Engineer: The surface this nanobody covers is a stretch of helices, loops and a little strand, where charged side chains lie among aromatic and aliphatic ones. It belongs to a DUF1062 domain-containing protein from Robinsoniella.

The target sequence is: MGYLTESNFQTCSDIRNCEWEIIPDVSPQIIRNCSKCGCKSNYINTGSFRVNANGNRVDVWLIYQCSKCKTTYNITIYERISPKKIPREEYEGFLANDPQLALEYSFNSNILKREKAEICMEEGAYHIRERILTDAEEAEMSRIVIRNPYHIRIRLDKLIAGKLDISRTAVRQAMKEKIIEGRDGESLEKAFAMDGMVVRWK

The starting binder is: QWQLVESGGGLVQAGGSLRLSCTASGFTISINPMGWYRQTAGNEREWVAFIYIGDTTYYADSVKGRFTISRDNAKNTVYLQMNSLKPEDTAVYYCATTDPYGGDLDSWGQGTPVTVSS

Co-folded model of the target and the binder:
Amino acid sequence: MGYLTESNFQTCSDIRNCEWEIIPDVSPQIIRNCSKCGCKSNYINTGSFRVNANGNRVDVWLIYQCSKCKTTYNITIYERISPKKIPREEYEGFLANDPQLALEYSFNSNILKREKAEICMEEGAYHIRERILTDAEEAEMSRIVIRNPYHIRIRLDKLIAGKLDISRTAVRQAMKEKIIEGRDGESLEKAFAMDGMVVRWK
Amino acid sequence: QWQLVESGGGLVQAGGSLRLSCTASGFTISINPMGWYRQTAGNEREWVAFIYIGDTTYYADSVKGRFTISRDNAKNTVYLQMNSLKPEDTAVYYCATTDPYGGDLDSWGQGTPVTVSS
């Protein structure tokens, strides 16, 4: 066997029609003055909510802590809201400190803008949640639809290399040779993993 | 200066299906929680379904199992697939983003009316 083929490149357990969803393992940090420390500090999402129910009104906060002194800073999720306007399962998730909810709200652009939050996103870990797409008519070639709802900044070659457990160099070469290409045959060299991107290979 | 435009409503017989669409401009649905709401005459708007940026979904008990919320981030569009429609589903349907500071939304579109005949 003296040559590489596209089959060398193929297989995960189902190579054809998949969706890859990029899920961050860490939240953005909030940068702000800490009154106890007397200086700017990074505040870390604790993954915990505070819920206060008084007089048929509910307040919900996501709790952040100063990385140095552990003084808290609470981001408002809901303020004086009727409990009828909160989905029951979401309310239960707040009470249970559901990690997915804490992650969701830490990326909520409306909240961050309203709080005028200065954020810092460390290069963090992520994982891929894979789903097989059974209704697509792609018969003749493999394809992957990228979901990047949190807009994590990651090079497409790094994402593919990590998921398939091969070198980034091998992925870059495949992109250069058009073994891996975009939806309409466009080059994916130096691309970032954009939400909605389609990656195909022959 | 953003907009949400609902479409896909109409008249349908009980047991039928409709798919509503909500297309956003000037605002990105993939990084915001989105919801469908409905309102009948003389009543408050009620939430129907929510979808959050990680694709967590919530449904009102009255529609659970019959309605499915989804989105297509490339088209900046959120959908509500409504199956097994009942006359009680007759309402004007609105999409919106959730408002974290009071639960009320800062802006509403015109909505898309849905009538389910018996």

Analyst: Every structure and every shift in binding here comes from computation, not measurement. Residues are numbered sequentially along each chain, not by an antibody scheme. Each step mutates the best design so far, which we call the reference, and is compared with it.

Engineer: What does T98V do in the binder's CDR3?

Analyst: The predicted effect is strongly positive, and this becomes the reference. The threonine only grazes target N110, and the valine holds no consistent contact at this stage, though binder Y101 gains a hydrogen bond to target E79. Swapping a hydroxyl for a methyl keeps the branched shape and may help the loop settle, but the contacts alone don't explain so large a gain.

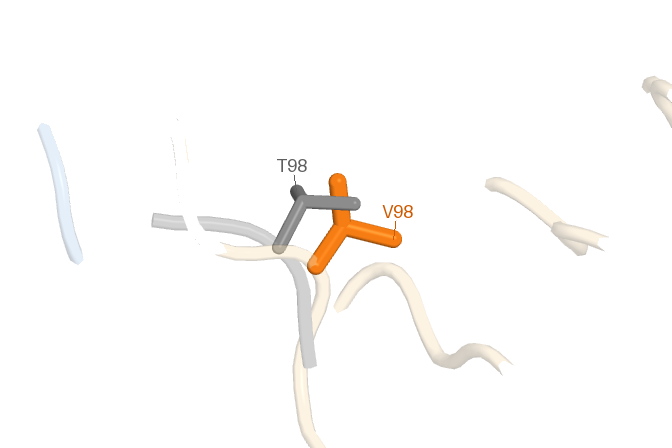
The binder's T98V mutation, with no target residue near enough to draw; close-ups show the old side chain in gray, the new one in orange and target residues in blue. Only one of the repeated predictions is pictured each time, with dashes for its possible hydrogen bonds; the text follows the consensus of the predictions, so the two can differ.

Engineer: How about Y52H, I53V and G54I together in CDR2?

Analyst: The modelled interface deteriorates sharply, so the reference stays. Beforehand, binder Y52 lies against target E90 and Y105 and hydrogen bonds to both. Binder I53 rests on target F107 and Y150, and the backbones of binder I53 and G54 hydrogen bond to target E104. The mutant cannot be placed reliably on the target, so its contacts are unknown. A branched side chain replacing glycine could distort the loop, but no single mutation can be blamed.

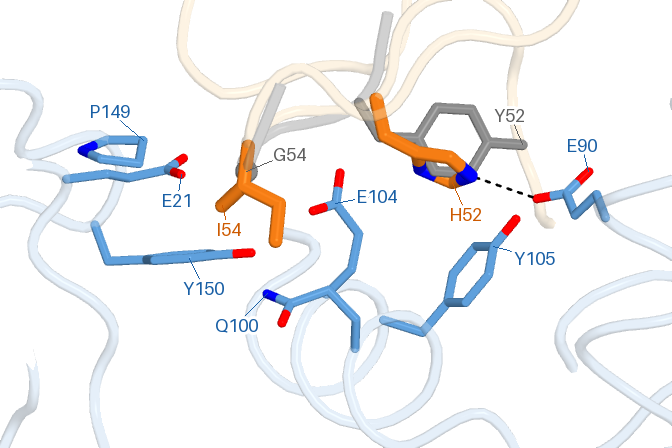
Binder mutations Y52H and G54I, with target residues including E90, E104, Y105 and Y150.

Engineer: And Y52F alone, in the same loop?

Analyst: It is predicted to be harmful and is dropped. Phenylalanine still sits against target E90 and Y105, but lacks the hydroxyl that hydrogen bonds to them. The backbone bonds from binder I53 and G54 to target E104 also go, while binder T56 picks up a bond to that glutamate. I infer that the hydroxyl helps position the whole loop.

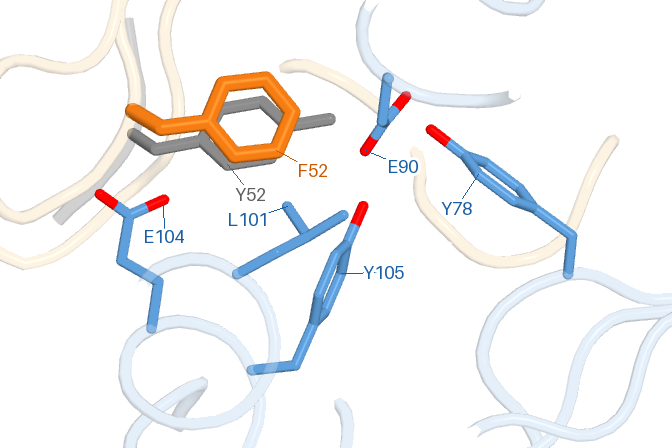
Binder mutation Y52F among target Y78, E90, L101, E104 and Y105.

Engineer: What happens with I31R in CDR1?

Analyst: The modelled interface improves, and R31 is carried forward. Isoleucine makes only glancing contact with target F107, S109 and H151. Arginine lies against H151, and its backbone hydrogen bonds to S109. No salt bridge appears, so the benefit may owe more to the side chain's reach and flexibility than to its charge.

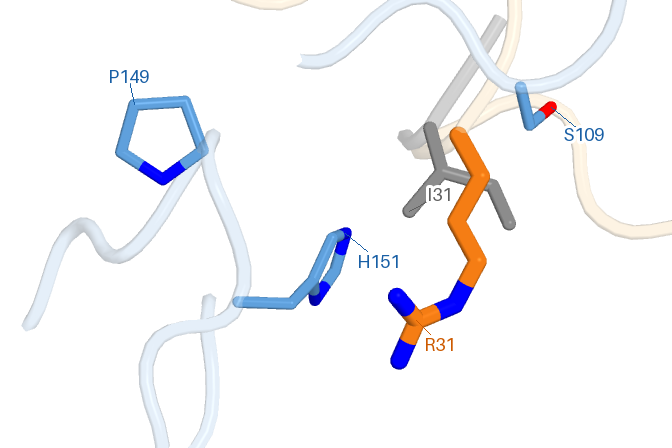
Binder mutation I31R beside target S109, P149 and H151.

Engineer: How does P33L fare, also in CDR1?

Analyst: This step is predicted to be helpful and gives a new reference. Proline rests on target N108, whereas leucine just brushes target E90, Y105 and N108. Nearby, binder R31 now bonds to target S109 backbone to backbone, and binder N32 settles against target N110 and hydrogen bonds to its backbone. Hydrogen bonds from binder W47 to the target K84 backbone and from binder Y52 to target Y105 are lost. Removing proline's constraint may let its neighbours fit better.

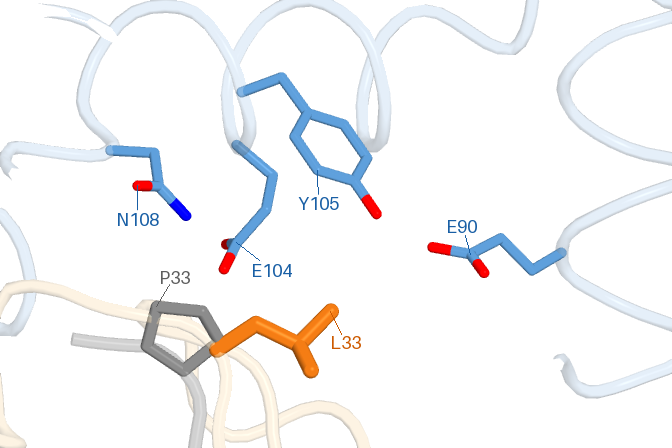
Binder mutation P33L with target E90, E104, Y105 and N108.

Engineer: What about D55G in CDR2?

Analyst: The predicted effect is neutral, and the reference is unchanged. Aspartate touches target R147 and forms a salt bridge with it, while glycine has no lasting contact. Binder N32 also loses a hydrogen bond to target S109. The salt bridge seems dispensable, as often happens when water competes for the charges.

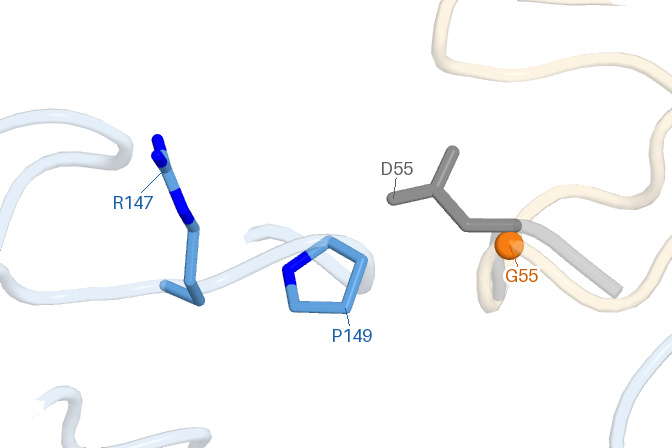
Binder mutation D55G near target R147 and P149.

Engineer: Staying in CDR2, what does I53F do?

Analyst: It is predicted to be very harmful, so I53 remains. Isoleucine nestles against target F107, N108 and Y150, with its backbone hydrogen bonded to target E104. Phenylalanine contacts target E104, F107, P149 and Y150, but loses that bond and the N108 contact. An aromatic patch need not welcome another ring, and this one may push the backbone out of place.

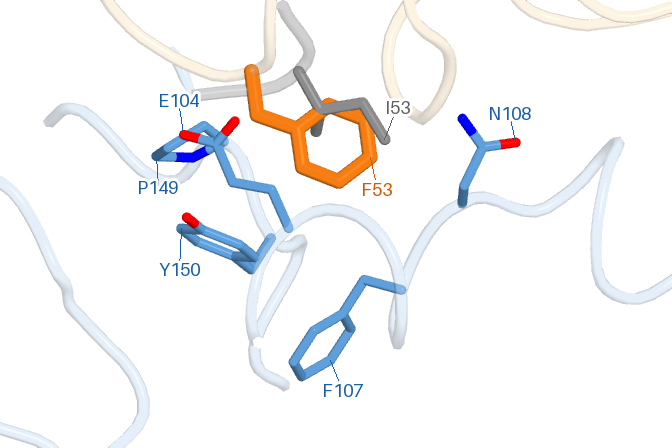
Binder mutation I53F with target E104, F107, N108, P149 and Y150.

Engineer: Suppose D55G comes together with P100I and Y101F in CDR3.

Analyst: The predicted effect is positive, and all three join the reference. Binder G55 again gives up the salt bridge to target R147. Binder P100 has a backbone-to-backbone bond with target E79 and leans on target R114, while I100 finds no stable partner. The ring at binder position 101 moves from target E79 to Y78, plausibly a better neighbour for a nonpolar group.

Elsewhere, binder F27 meets target N110, binder F50 meets target I86, and binder E44 forms a salt bridge with target K85, suggesting a broader adjustment of the pose. D55G alone makes little difference, but the credit within this combination can't be divided.

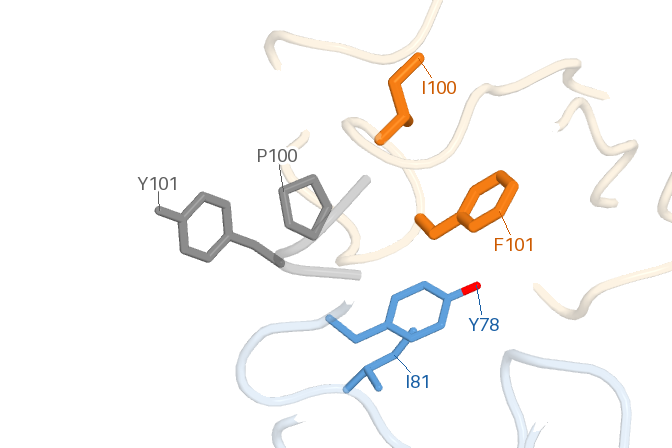
Binder mutations Y101F and P100I with target Y78 and I81, the old binder overlaid on the new pose.

Engineer: What comes of D99Y in CDR3?

Analyst: It is predicted to be harmless but no real help, and isn't adopted. Aspartate's salt bridge with target R114 gives way to a tyrosine that lies against target N110 and R114 and hydrogen bonds to the R114 backbone. Binder I53 gains contact with target E104, while binder D104 comes near the similarly negative target E79. These gains and costs may cancel.

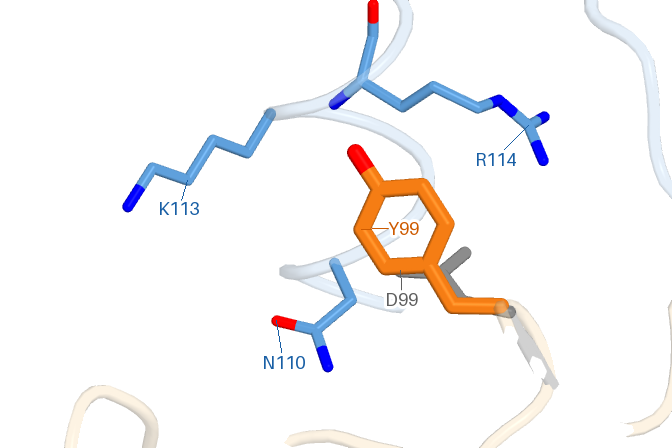
Binder mutation D99Y beside target N110, K113 and R114.

Engineer: And I53L, back in CDR2?

Analyst: The modelled interface holds about level, so the reference keeps isoleucine. Leucine preserves the backbone bond to target E104 and the packing against target F107 and Y150, though not N108. Binder R31 gains contact with target S109, and target K85 gains contact with binder Y37 while losing its salt bridge to binder E44. An aliphatic side chain of the same size appears to serve equally well.

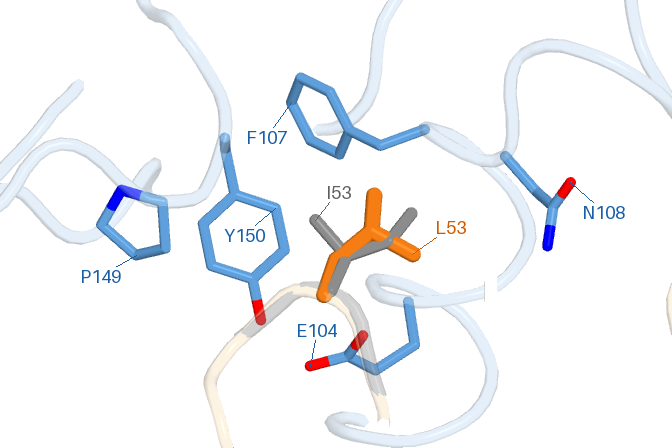
Binder mutation I53L among target E104, F107, N108, P149 and Y150.

Engineer: How does N32F in CDR1 compare?

Analyst: Its predicted effect is negative, and it is set aside. Asparagine hydrogen bonds to the backbone of target S109 and N110. Phenylalanine touches both residues, but its ring cannot make those bonds. Other hydrogen bonds rearrange, with some gained, but binder Y37 and W47 lose theirs to the target backbone at K85 and I86, and binder F27 leaves target N110. Packing apparently cannot replace the amide.

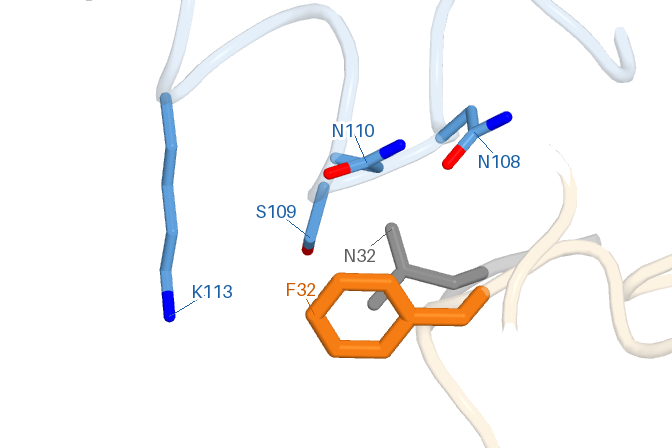
Binder mutation N32F with target N108, S109, N110 and K113.

Engineer: What about N32L at that position?

Analyst: The modelled interface deteriorates badly, and the reference stands. Leucine also touches target S109 and N110 without bonding to their backbone. Binder R31 gains bonds to the backbone of target Y150 and H151, but binder S30 loses its bond to H151, and binder F27 and Y37 suffer the same losses as with phenylalanine. Leucine is close to asparagine in size, which points to polarity as the missing property. The contacts don't show why it does worse than the ring.

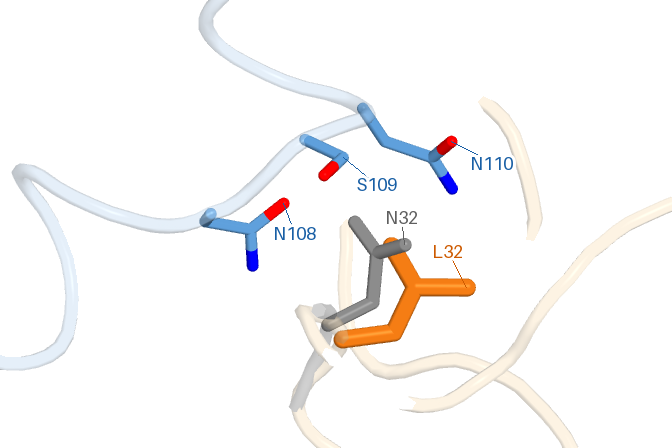
Binder mutation N32L beside target N108, S109 and N110.

Engineer: And N32R?

Analyst: The predicted effect is strongly negative, so N32 stays. Arginine hydrogen bonds to target N110, but doesn't reproduce asparagine's bonds to the S109 and N110 backbone. Binder F27 again parts from target N110, and binder E44 loses its salt bridge to target K85. Polarity alone seems insufficient, and the group probably has to sit at asparagine's short reach.

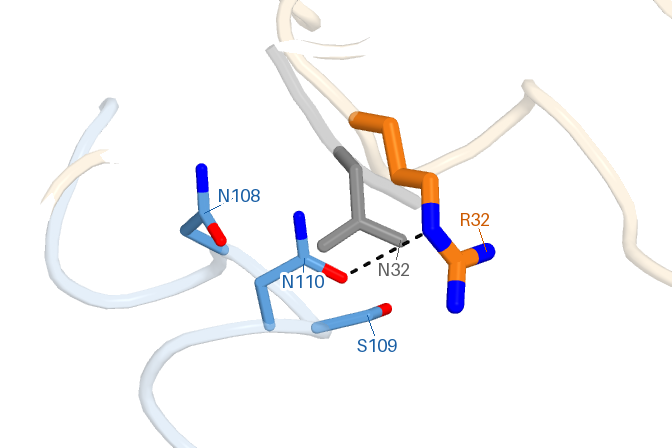
Binder mutation N32R near target N108, S109 and N110.

Engineer: What does I53H do in CDR2?

Analyst: This mutation is predicted to be severely harmful and is not kept. Histidine retains the backbone bond to target E104, adds further bonding and packing there, and still touches target F107 and Y150. It loses target N108, and the shifts elsewhere match those with leucine, so the contacts don't explain the drop. Taken with I53F, it suggests that a flat ring fits poorly here, and burying a polar one may carry its own cost.

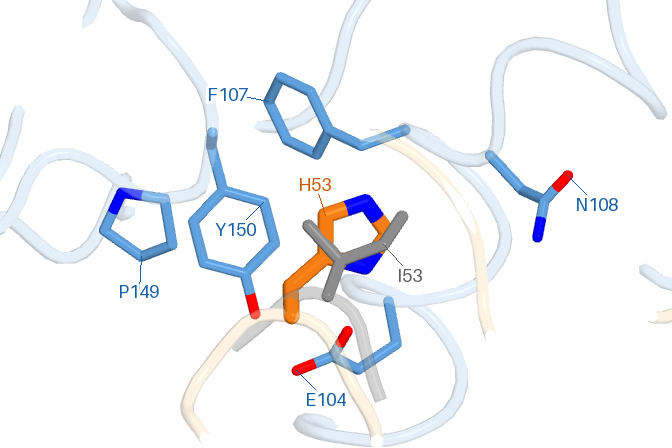
Binder mutation I53H with target E104, F107, N108, P149 and Y150.

Engineer: How about L33K in CDR1?

Analyst: The modelled interface neither improves nor deteriorates appreciably, and leucine stays. Where leucine only skims the surface, lysine forms a salt bridge with target E90, hydrogen bonds to target Y78 and Y105, and lies along Y105. Meanwhile, binder E44, F50 and V98 lose their contacts with target K85, I86 and Y78, respectively. Those losses, and the cost of taking water from lysine, may offset the new bonds.

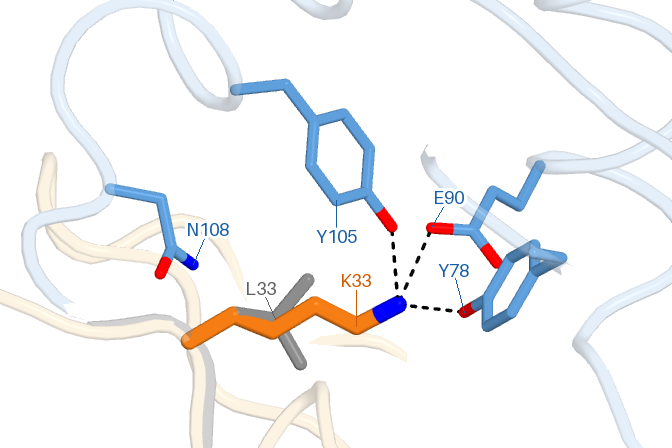
Binder mutation L33K among target Y78, E90, Y105 and N108.

Engineer: Which design comes out best overall?

Analyst: The one carrying I31R, P33L, D55G, T98V, P100I and Y101F. It is predicted to bind far better than the start, with a confidently modelled interface.

Its sequence is: QWQLVESGGGLVQAGGSLRLSCTASGFTISRNLMGWYRQTAGNEREWVAFIYIGGTTYYADSVKGRFTISRDNAKNTVYLQMNSLKPEDTAVYYCATVDIFGGDLDSWGQGTPVTVSS

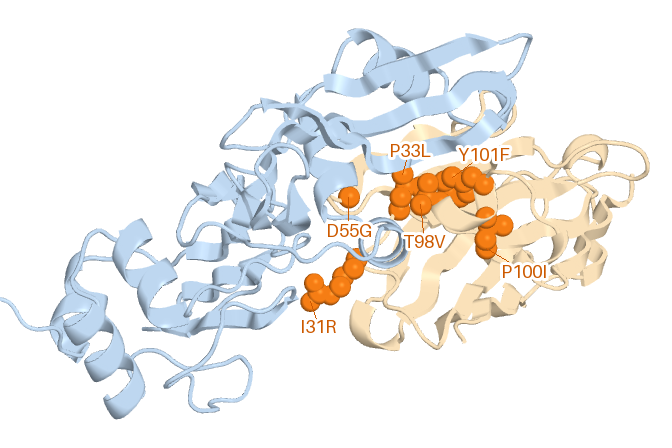
The whole final complex, with the target pale blue, the binder pale orange and the side chains that differ from the start as orange spheres.

Engineer: So what does this target want from a binder?

Analyst: In the binder's CDR1, the predictions favor asparagine at 32, bonded to the backbone of target S109 and N110. Beside it they favor arginine at 31, against target H151, and leucine over proline at 33, where lysine does about as well. In CDR2 they favor tyrosine at 52, bonded to target E90, and isoleucine or leucine at 53, against target F107 and Y150, with the backbone of 53 and 54 holding target E104.

In the favored CDR3, V98 ends up against target Y78 and I111, and F101 also meets Y78, though its benefit is seen only in combination. Binder W47, F50 and Y58 cover the area around target P87, but no step tests them. The salt bridges from binder positions 55 and 99 look optional. The predictions argue against removing the hydroxyl at 52, placing a ring at 53, or trading the amide at 32 for a nonpolar or long charged side chain.